The target is a WD40/YVTN/BNR-like repeat-containing protein from Barnesiella intestinihominis: MLVSSCAIDGDVFTSTDGLNWKRLFTEISCQCITFDGKQFVAGGGGGRIWTSTDGENWTEHRALPSNFLPSKIKYGNGNYIIMGTLNRYWFVNQFVAISKDGINWTDLKKVTDESINDFCFITE

The starting design is a 75-residue minibinder: GKKSVLVFVNADPNKVKILLLDNDTLEVKKEVTIDKSEFSKKTVAKKLPYNGEPLTIVLIKKGDDGRIRAFFEAR

The two are predicted to dock like this:
């Protein structure tokens, strides 16, 4: 099991057991991160998306609006979904985007006038 | 089965809203509003079955801040 997390300073932490964590010193600004079994995809400020297969070498993609601040990214059912806000002063998460590859993202879609708390993938 | 996304929305201090989104378009297909008092019962999520089976919420927590969190396991 490979898991990851973002540090306050933007560095990535990884673990194979969820108990022992290794800091990977990176130059990315990591706000949220996920691993799909093959690659990491991280979201950060300024509309930045970062991809990496090893957690050390990262490729930047400017895929989302510069005023988007992500709070959560998950992989499921063959897709990445990222959620966040366009209003960093109020931090009201209302927007989502979707990607199959972590590189090419749809436009942001407002899915509620309220605040998103969380999301998950299901098969009906 | 049909792939979907559940989105949990805090619309009201006493209620939670759940949106069912299409997995590929993110179009909102269904909306359900649940009174937060119902989350004291572990079976609330049975109304949103996963893969034809009832989704068993592994944990329903009422945190120190009064928020109710539901965790879903997909196994």
């Amino acid at each position: 099991m490979l898991v990851s997390s973002c540090a306050i300073d933007g560095d990535v932490f990884t673990s194979t057991d969820g108990l022992n964590w290794k800091r990977l010193f990176t130059e990315i600004s990591c706000q949220c991160i996920t691993f799909d079994g093959k690659q990491f995809v991280a979201g950060g400020g300024g509309g930045r998306i970062w991809t990496s297969t090893d957690g050390e070498n990262w490729t930047e993609h400017r895929a989302l609006p510069s005023n988007f601040l992500p709070s959560k990214i998950k992989y499921g059912n063959g897709n990445y979904i990222i959620m966040g806000t366009l209003n960093r002063y109020w931090f009201v998460n209302q927007f989502v985007a979707i990607s199959k590859d972590g590189i090419n993202w749809t436009d942001l879609k407002k899915v509620t006038d309220e605040s998103i708390n969380d999301f998950c993938f299901i098969t009906e | 089965g049909k792939k979907s996304v559940l989105v949990f929305v805090n619309a009201d201090p006493n209620k939670v809203k759940i949106l069912l989104l299409d997995n590929d378009t993110l179009e909102v297909k269904k909306e359900v509003t649940i009174d937060k008092s119902e989350f004291s019962k572990k079976t609330v999520a049975k109304k949103l079955p996963y893969n034809g089976e009832p989704l068993t919420i592994v944990l329903i927590k009422k945190g120190d801040d009064g928020r109710i969190r539901a965790f879903f396991e997909a196994r």

The site centres on the target's C-terminal strand, Asn117 to Glu124, which pairs with the binder's first strand through backbone hydrogen bonds. Side chains add to this pairing: binder Val5 rests against target Ile81, Phe119 and Phe121, and binder Leu6 against target Cys120 and Ile122. Nearby, binder Lys17 forms a salt bridge with target Glu114, and a binder loop lays Leu26 across target Val96, Ala97 and Ile98.

All structures and effects here come from computational prediction of the interface, not from measurement. Each candidate is built from, and compared with, the best design so far, called the reference. Changes are always to the binder.

The first candidate combines Lys29Glu and Phe72Thr and is predicted to leave binding about the same. Lys29 only grazes target Glu124, and the glutamate finds no lasting partner. On the binder's sixth strand, Phe72 lies against target Cys120, whereas the smaller threonine meets Ile122. Binder Tyr50 also gains contact with target Glu124. These exchanges may balance out, and the starting design remains the reference.

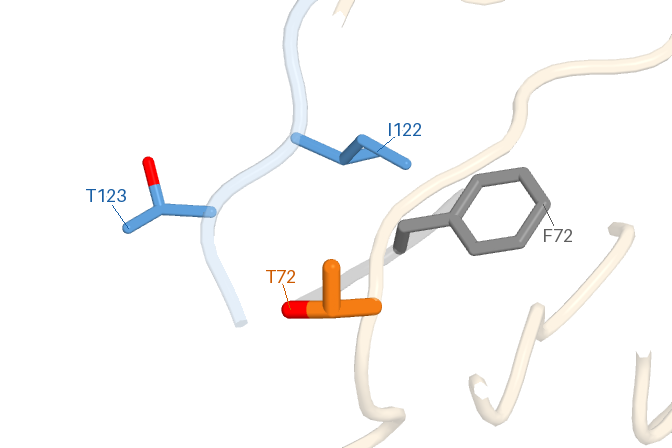
Phe72Thr near target Ile122 and Thr123, with the old binder overlaid on the new pose, the old side chain gray, the new one orange and target residues blue. In every panel, a dashed line is a polar contact in that particular model; the discussion ignores those that don't recur across predictions.

Lys2Ile with Leu6Tyr is predicted to diminish binding greatly. Both sit in the pairing strand, where Lys2 bonds to the backbone of target Glu124 and Leu6 to that of Cys120. The candidate cannot be placed reliably on the target, so its contacts are unknown. Tyrosine may be too bulky for the leucine's place, but either change could be responsible.

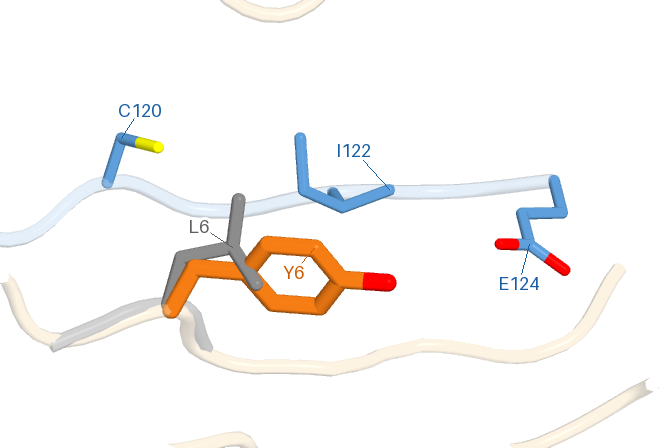
Leu6Tyr with target Cys120, Ile122 and Glu124.

Together, Leu6Lys, Phe8Gln and Asn10Ala are predicted to diminish binding. All three positions keep their backbone hydrogen bonds, which points to the side chains. Lys6 still touches target Ile122 but no longer covers Cys120, and Gln8 rests on target Asn117 where the phenylalanine covered Asp118 and Cys120. Losing nonpolar cover around the cysteine is a plausible cost.

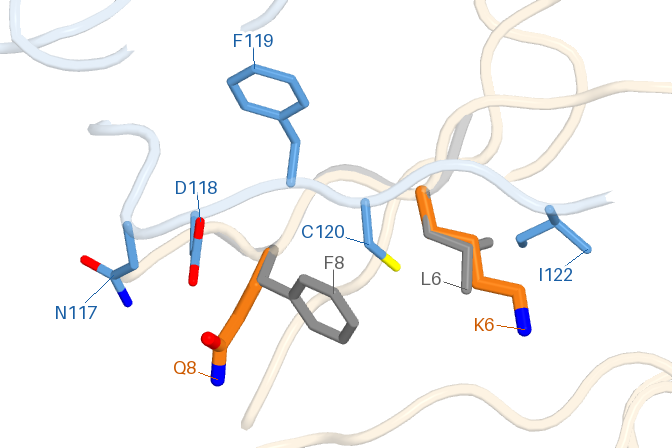
Phe8Gln and Leu6Lys beside target Asn117 to Cys120 and Ile122.

Leu20Asn, on the binder's second strand, is predicted to diminish binding. The leucine has only marginal contact with target Ile122 and Glu124, yet with asparagine no dependable pose emerges. Direct contacts explain little here; the leucine may instead support the binder's fold in a way that a polar residue cannot.

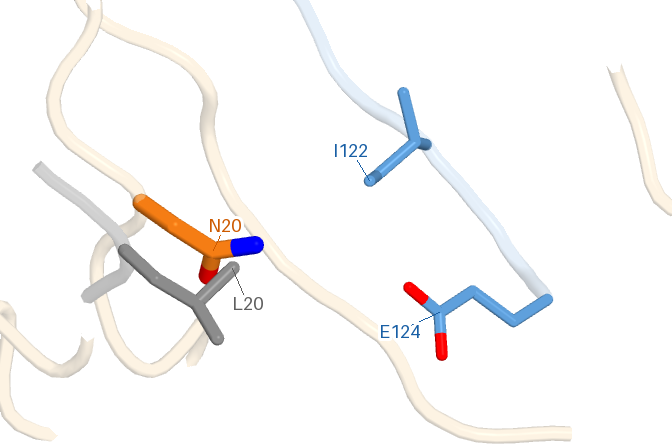
Leu20Asn with target Ile122 and Glu124.

The next candidate carries Lys3Ser and Glu27Gln, which are predicted to diminish binding. Serine keeps the lysine's contact with target Asn77. In the binder's loop, however, Glu27 forms a salt bridge with target Lys109, which the neutral glutamine scarcely reaches. The lost charge pair is the most visible explanation, though neither change is tested alone.

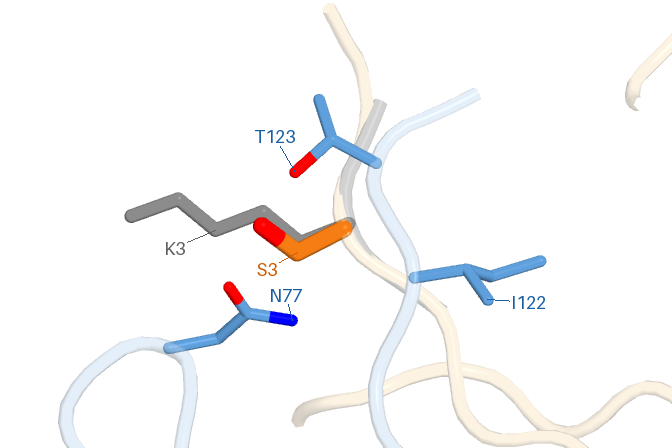
Lys3Ser with target Asn77, Ile122 and Thr123.

Ser4Gly with Lys30Asn is predicted to boost binding. Glycine keeps the backbone bond to target Ile122 but gives up the serine's packing against Ile122 and Glu124 and its hydrogen bond to Glu124. Meanwhile, binder Lys2 settles against target Glu124, and binder Asn23 against target Asn77. Position 30 has no stable target contact either way. Removing the serine side chain may let its neighbours fit more closely, but the credit belongs to the pair, and this candidate becomes the reference.

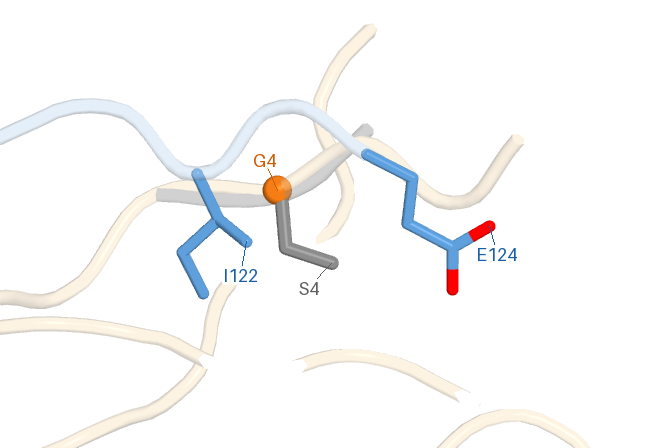
Ser4Gly beside target Ile122 and Glu124.

Together, Phe8Leu, Arg69Thr and Phe71Glu are predicted to boost binding. Leu8 preserves the backbone bonds to target Asn117 and Asp118 while its packing moves from Asp118 and Cys120 to Asn117. On the sixth strand, Thr69 brushes target Asp118, where arginine had no regular partner, and position 71 stays clear of the target. Binder Asn10 loses its backbone bond to target Ser115. These contacts do not readily explain the gain. All three changes are carried forward.

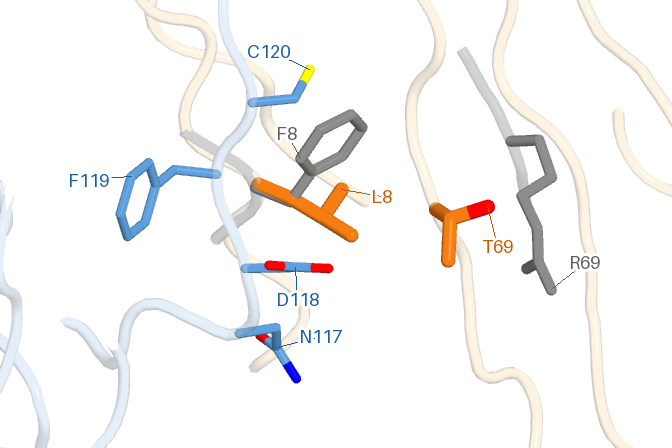
Phe8Leu and Arg69Thr with target Asn117, Asp118, Phe119 and Cys120.

The single change Ala70Ile is predicted to boost binding. Alanine just reaches target Cys120, isoleucine makes no consistent target contact, and binder Ala11 comes away from target Glu114, so the interface offers no clear reason. Beta-branched residues such as isoleucine generally suit strands, and this one may steady the binder's sixth strand. It joins the reference.

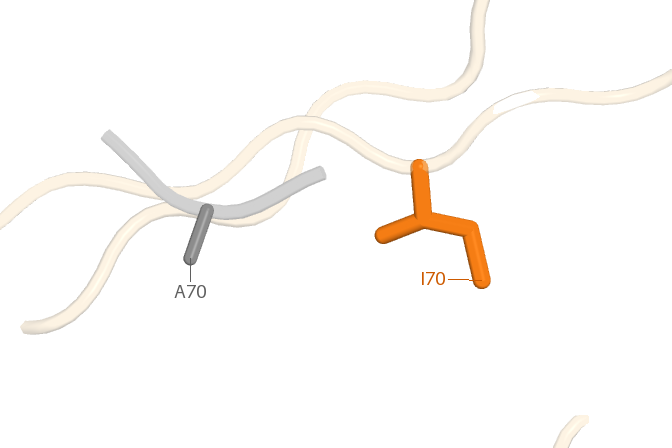
Ala70Ile, with the old binder overlaid on the new pose and no target residue near enough to draw.

On the same strand, Ile68Leu is predicted to boost binding. Isoleucine has no lasting target contact, and leucine only skims Asn117 and Asp118, but other binder residues engage. Thr69 now rests on target Asp118, the Ile70 backbone hydrogen-bonds to that aspartate, and Tyr50 meets target Ile122. In exchange, binder Val28 leaves target Val111, and binder Phe72 leaves target Asp118 and Phe119. A side chain of the same size but different shape appears to reseat the strand, and Leu68 is kept.

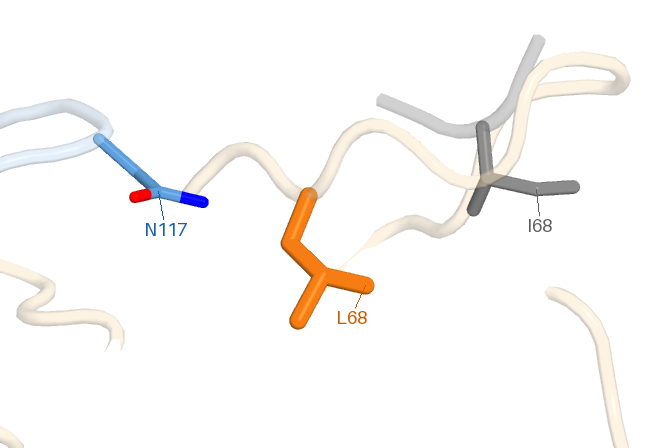
Ile68Leu near target Asn117, with the old binder overlaid on the new pose.

Combining Lys3Pro, Asn10Asp and Thr56Val is predicted to diminish binding. Position 3 still touches target Asn77, and position 10 keeps the backbone bond to target Ser115, which the reference has regained. Val56 makes less contact with target Ile122 than threonine does, and binder Lys2 stops packing against target Glu124. Proline might strain the pairing strand, or aspartate might be unwelcome near the target's acidic residues.

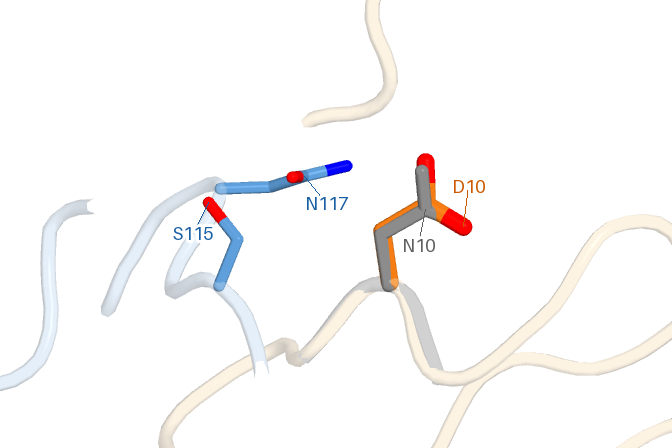
Asn10Asp with target Ser115 and Asn117.

Three neighbouring changes in the second strand, Leu19Phe, Leu20Phe and Leu21Met, are predicted to diminish binding. All three leucines touch the target only lightly. Phe19 packs more fully against target Thr112 and Met21 against target Val111, while Phe20 loses touch with Ile122. Binder Val7 and Asn10 also gain contacts, although Leu26 loses target Ala97. Added contact need not help, perhaps because reshaping this strand disturbs the binder's own packing.

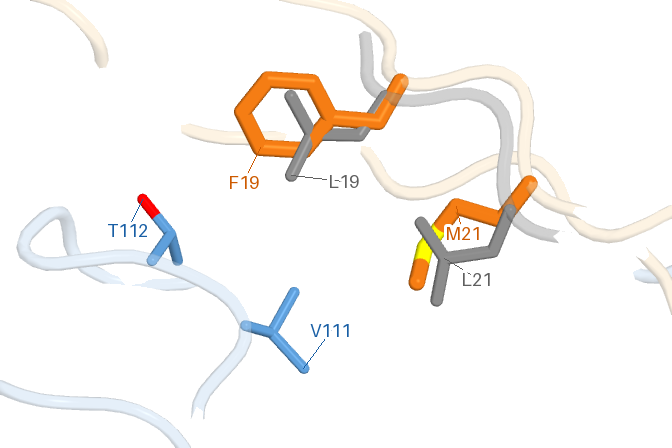
Leu19Phe and Leu21Met with target Val111 and Thr112.

A candidate bearing Lys3Tyr, Lys17Arg and Leu55Ala is predicted to diminish binding sharply. Tyrosine extends beyond target Asn77 to Thr123 and Glu124. Arginine keeps the salt bridge to target Glu114 and adds a hydrogen bond to Thr112, while Ala55 loses a faint contact with target Glu124. Elsewhere, binder Val9 leaves target Thr112, and binder Asn10 loses its bond to target Ser115. The larger residues may unsettle the pairing strand, though the size of the drop is hard to explain.

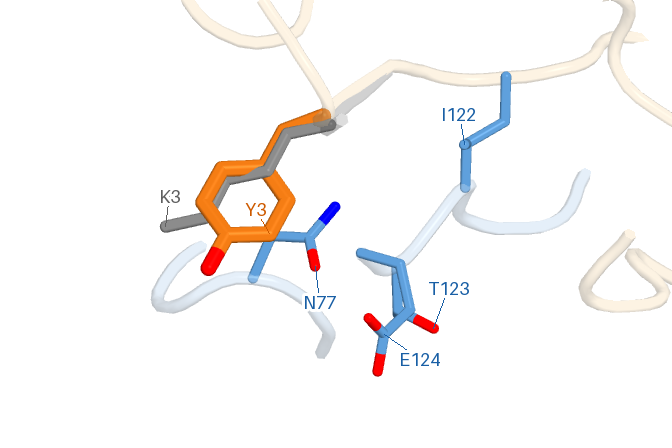
Lys3Tyr with target Asn77, Ile122, Thr123 and Glu124.

Phe72Pro is predicted to diminish binding. In the current reference, the phenylalanine spreads across target Phe121, Ile122, Thr123 and Glu124, whereas proline reaches only Cys120. Proline is both smaller and poorly suited to strands. Threonine seemed tolerable here earlier, but it came with another change, in a design where Phe72 had a much narrower footprint.

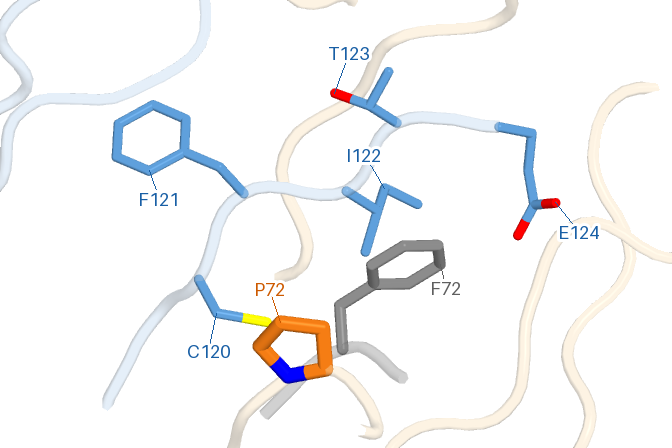
Phe72Pro along target Cys120 to Glu124.

On its own, Leu6Asp is predicted to diminish binding greatly. Leucine covers target Cys120 and Ile122, but aspartate ends up against Ile81 and Phe121 in a shifted pose. The strands slip out of their former register: binder Val5 replaces Gly4 as the backbone partner of target Ile122, and binder Val7 takes over the bond to Cys120. The original alignment probably cannot accommodate a charge on this nonpolar patch.

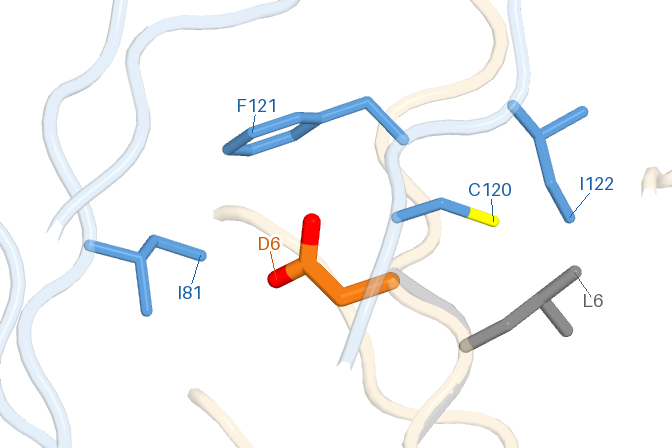
Leu6Asp with target Ile81, Cys120, Phe121 and Ile122.

The change Glu71Ala is predicted to diminish binding. Either residue only grazes target Cys120, so the cause is probably indirect. Binder Thr69 trades packing against target Asp118 for a hydrogen bond, and binder Tyr50 leaves target Ile122, suggesting that position 71 influences how this side of the binder sits.

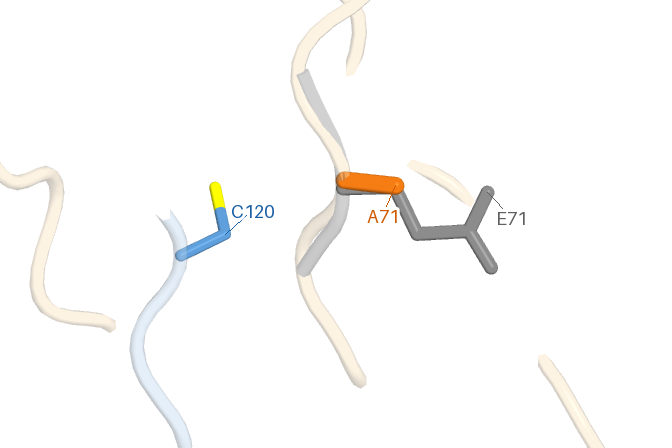
Glu71Ala near target Cys120.

With Ala45Lys and Gly63Phe, predicted binding is essentially unchanged. These positions, on the fourth and fifth strands, have no persistent target contact before or after. Binder Tyr50, Thr69 and Ile70 lose some contacts and binder Val28 gains one with target Val111, with no clear net effect. Neither change is kept.

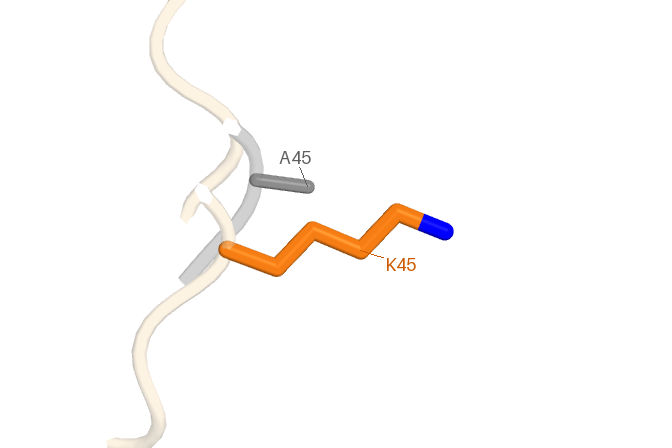
Ala45Lys, with the old binder overlaid on the new pose and no target residue near enough to draw.

Ile70Phe is predicted to diminish binding. In this reference, Ile70 lies against target Asp118, Phe119 and Cys120 and bonds to Asp118 through its backbone. Phenylalanine retains only a glancing contact with Asp118. Binder Thr69 also stops packing there, and binder Tyr50 and Phe72 leave target Ile122. The ring seems to fit less well than the compact, branched isoleucine.

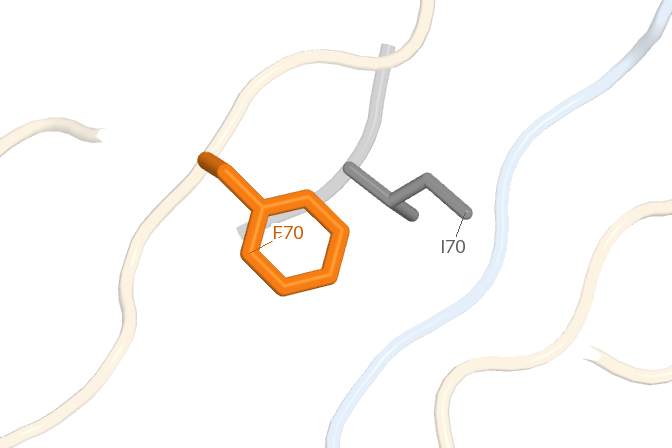
Ile70Phe, with the old binder superimposed on the new pose and no target residue within drawing range.

Leu68Thr, Ile70Met and Glu71Gln are together predicted to diminish binding. None of the new residues holds a contact with the target, so the packing and hydrogen bond of Ile70 disappear along with the lighter touches of Leu68 and Glu71. Binder Asn10 also loses its backbone bond to target Ser115. This stretch of the sixth strand appears to disengage, though no single change can be blamed.

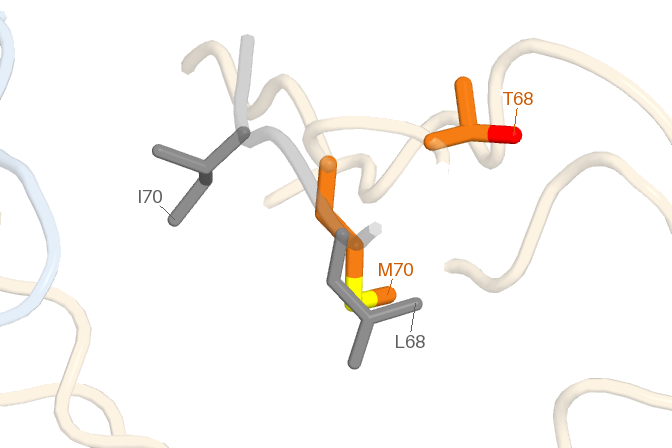
Ile70Met and Leu68Thr, with the old binder overlaid on the new pose and no target residue near enough to draw.

The best design overall is the reference established by Ile68Leu. It carries Ser4Gly, Phe8Leu, Lys30Asn, Ile68Leu, Arg69Thr, Ala70Ile and Phe71Glu. Its interface is modelled with confidence, and it is predicted to bind far better than the starting design.

Its sequence is: GKKGVLVLVNADPNKVKILLLDNDTLEVKNEVTIDKSEFSKKTVAKKLPYNGEPLTIVLIKKGDDGRLTIEFEAR

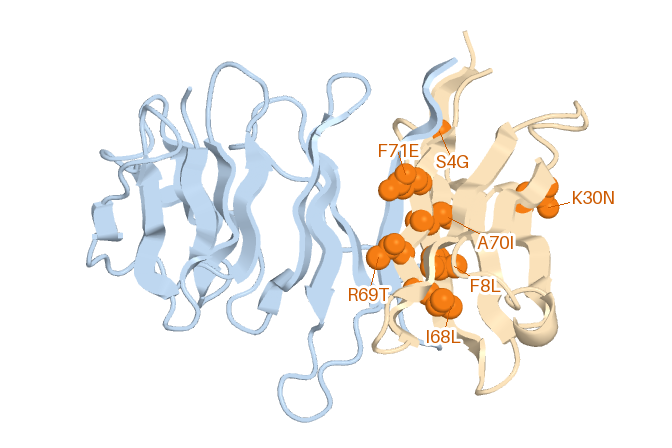
The final complex, with the target pale blue, the binder pale orange and side chains that differ from the start shown as orange spheres.

For this target, the predictions favor a binder strand whose even positions from 2 to 10 pair with the target backbone from Glu124 back to Ser115. Moderately sized nonpolar side chains line it: Val5 against target Ile81, Phe119 and Phe121, Val7 against Ile116, and especially Leu6 against Cys120 and Ile122. Glycine at binder position 4 and leucine at 8 suit this arrangement, though each arrived with other changes. Binder Lys17 supplies a positive charge for target Glu114, and binder Leu26 a nonpolar surface for target Val96 to Ile98.

The predictions also favor a sixth strand seated along target Asp118 to Glu124, with leucine at binder position 68, threonine at 69, isoleucine at 70, glutamate over alanine at 71 and phenylalanine over proline at 72. They argue against a charge at position 6, asparagine in place of Leu20 and an aromatic ring at 70. Less certainly, they also disfavor neutralizing binder Glu27 or adding bulk that wins local contacts at the expense of the backbone pairing.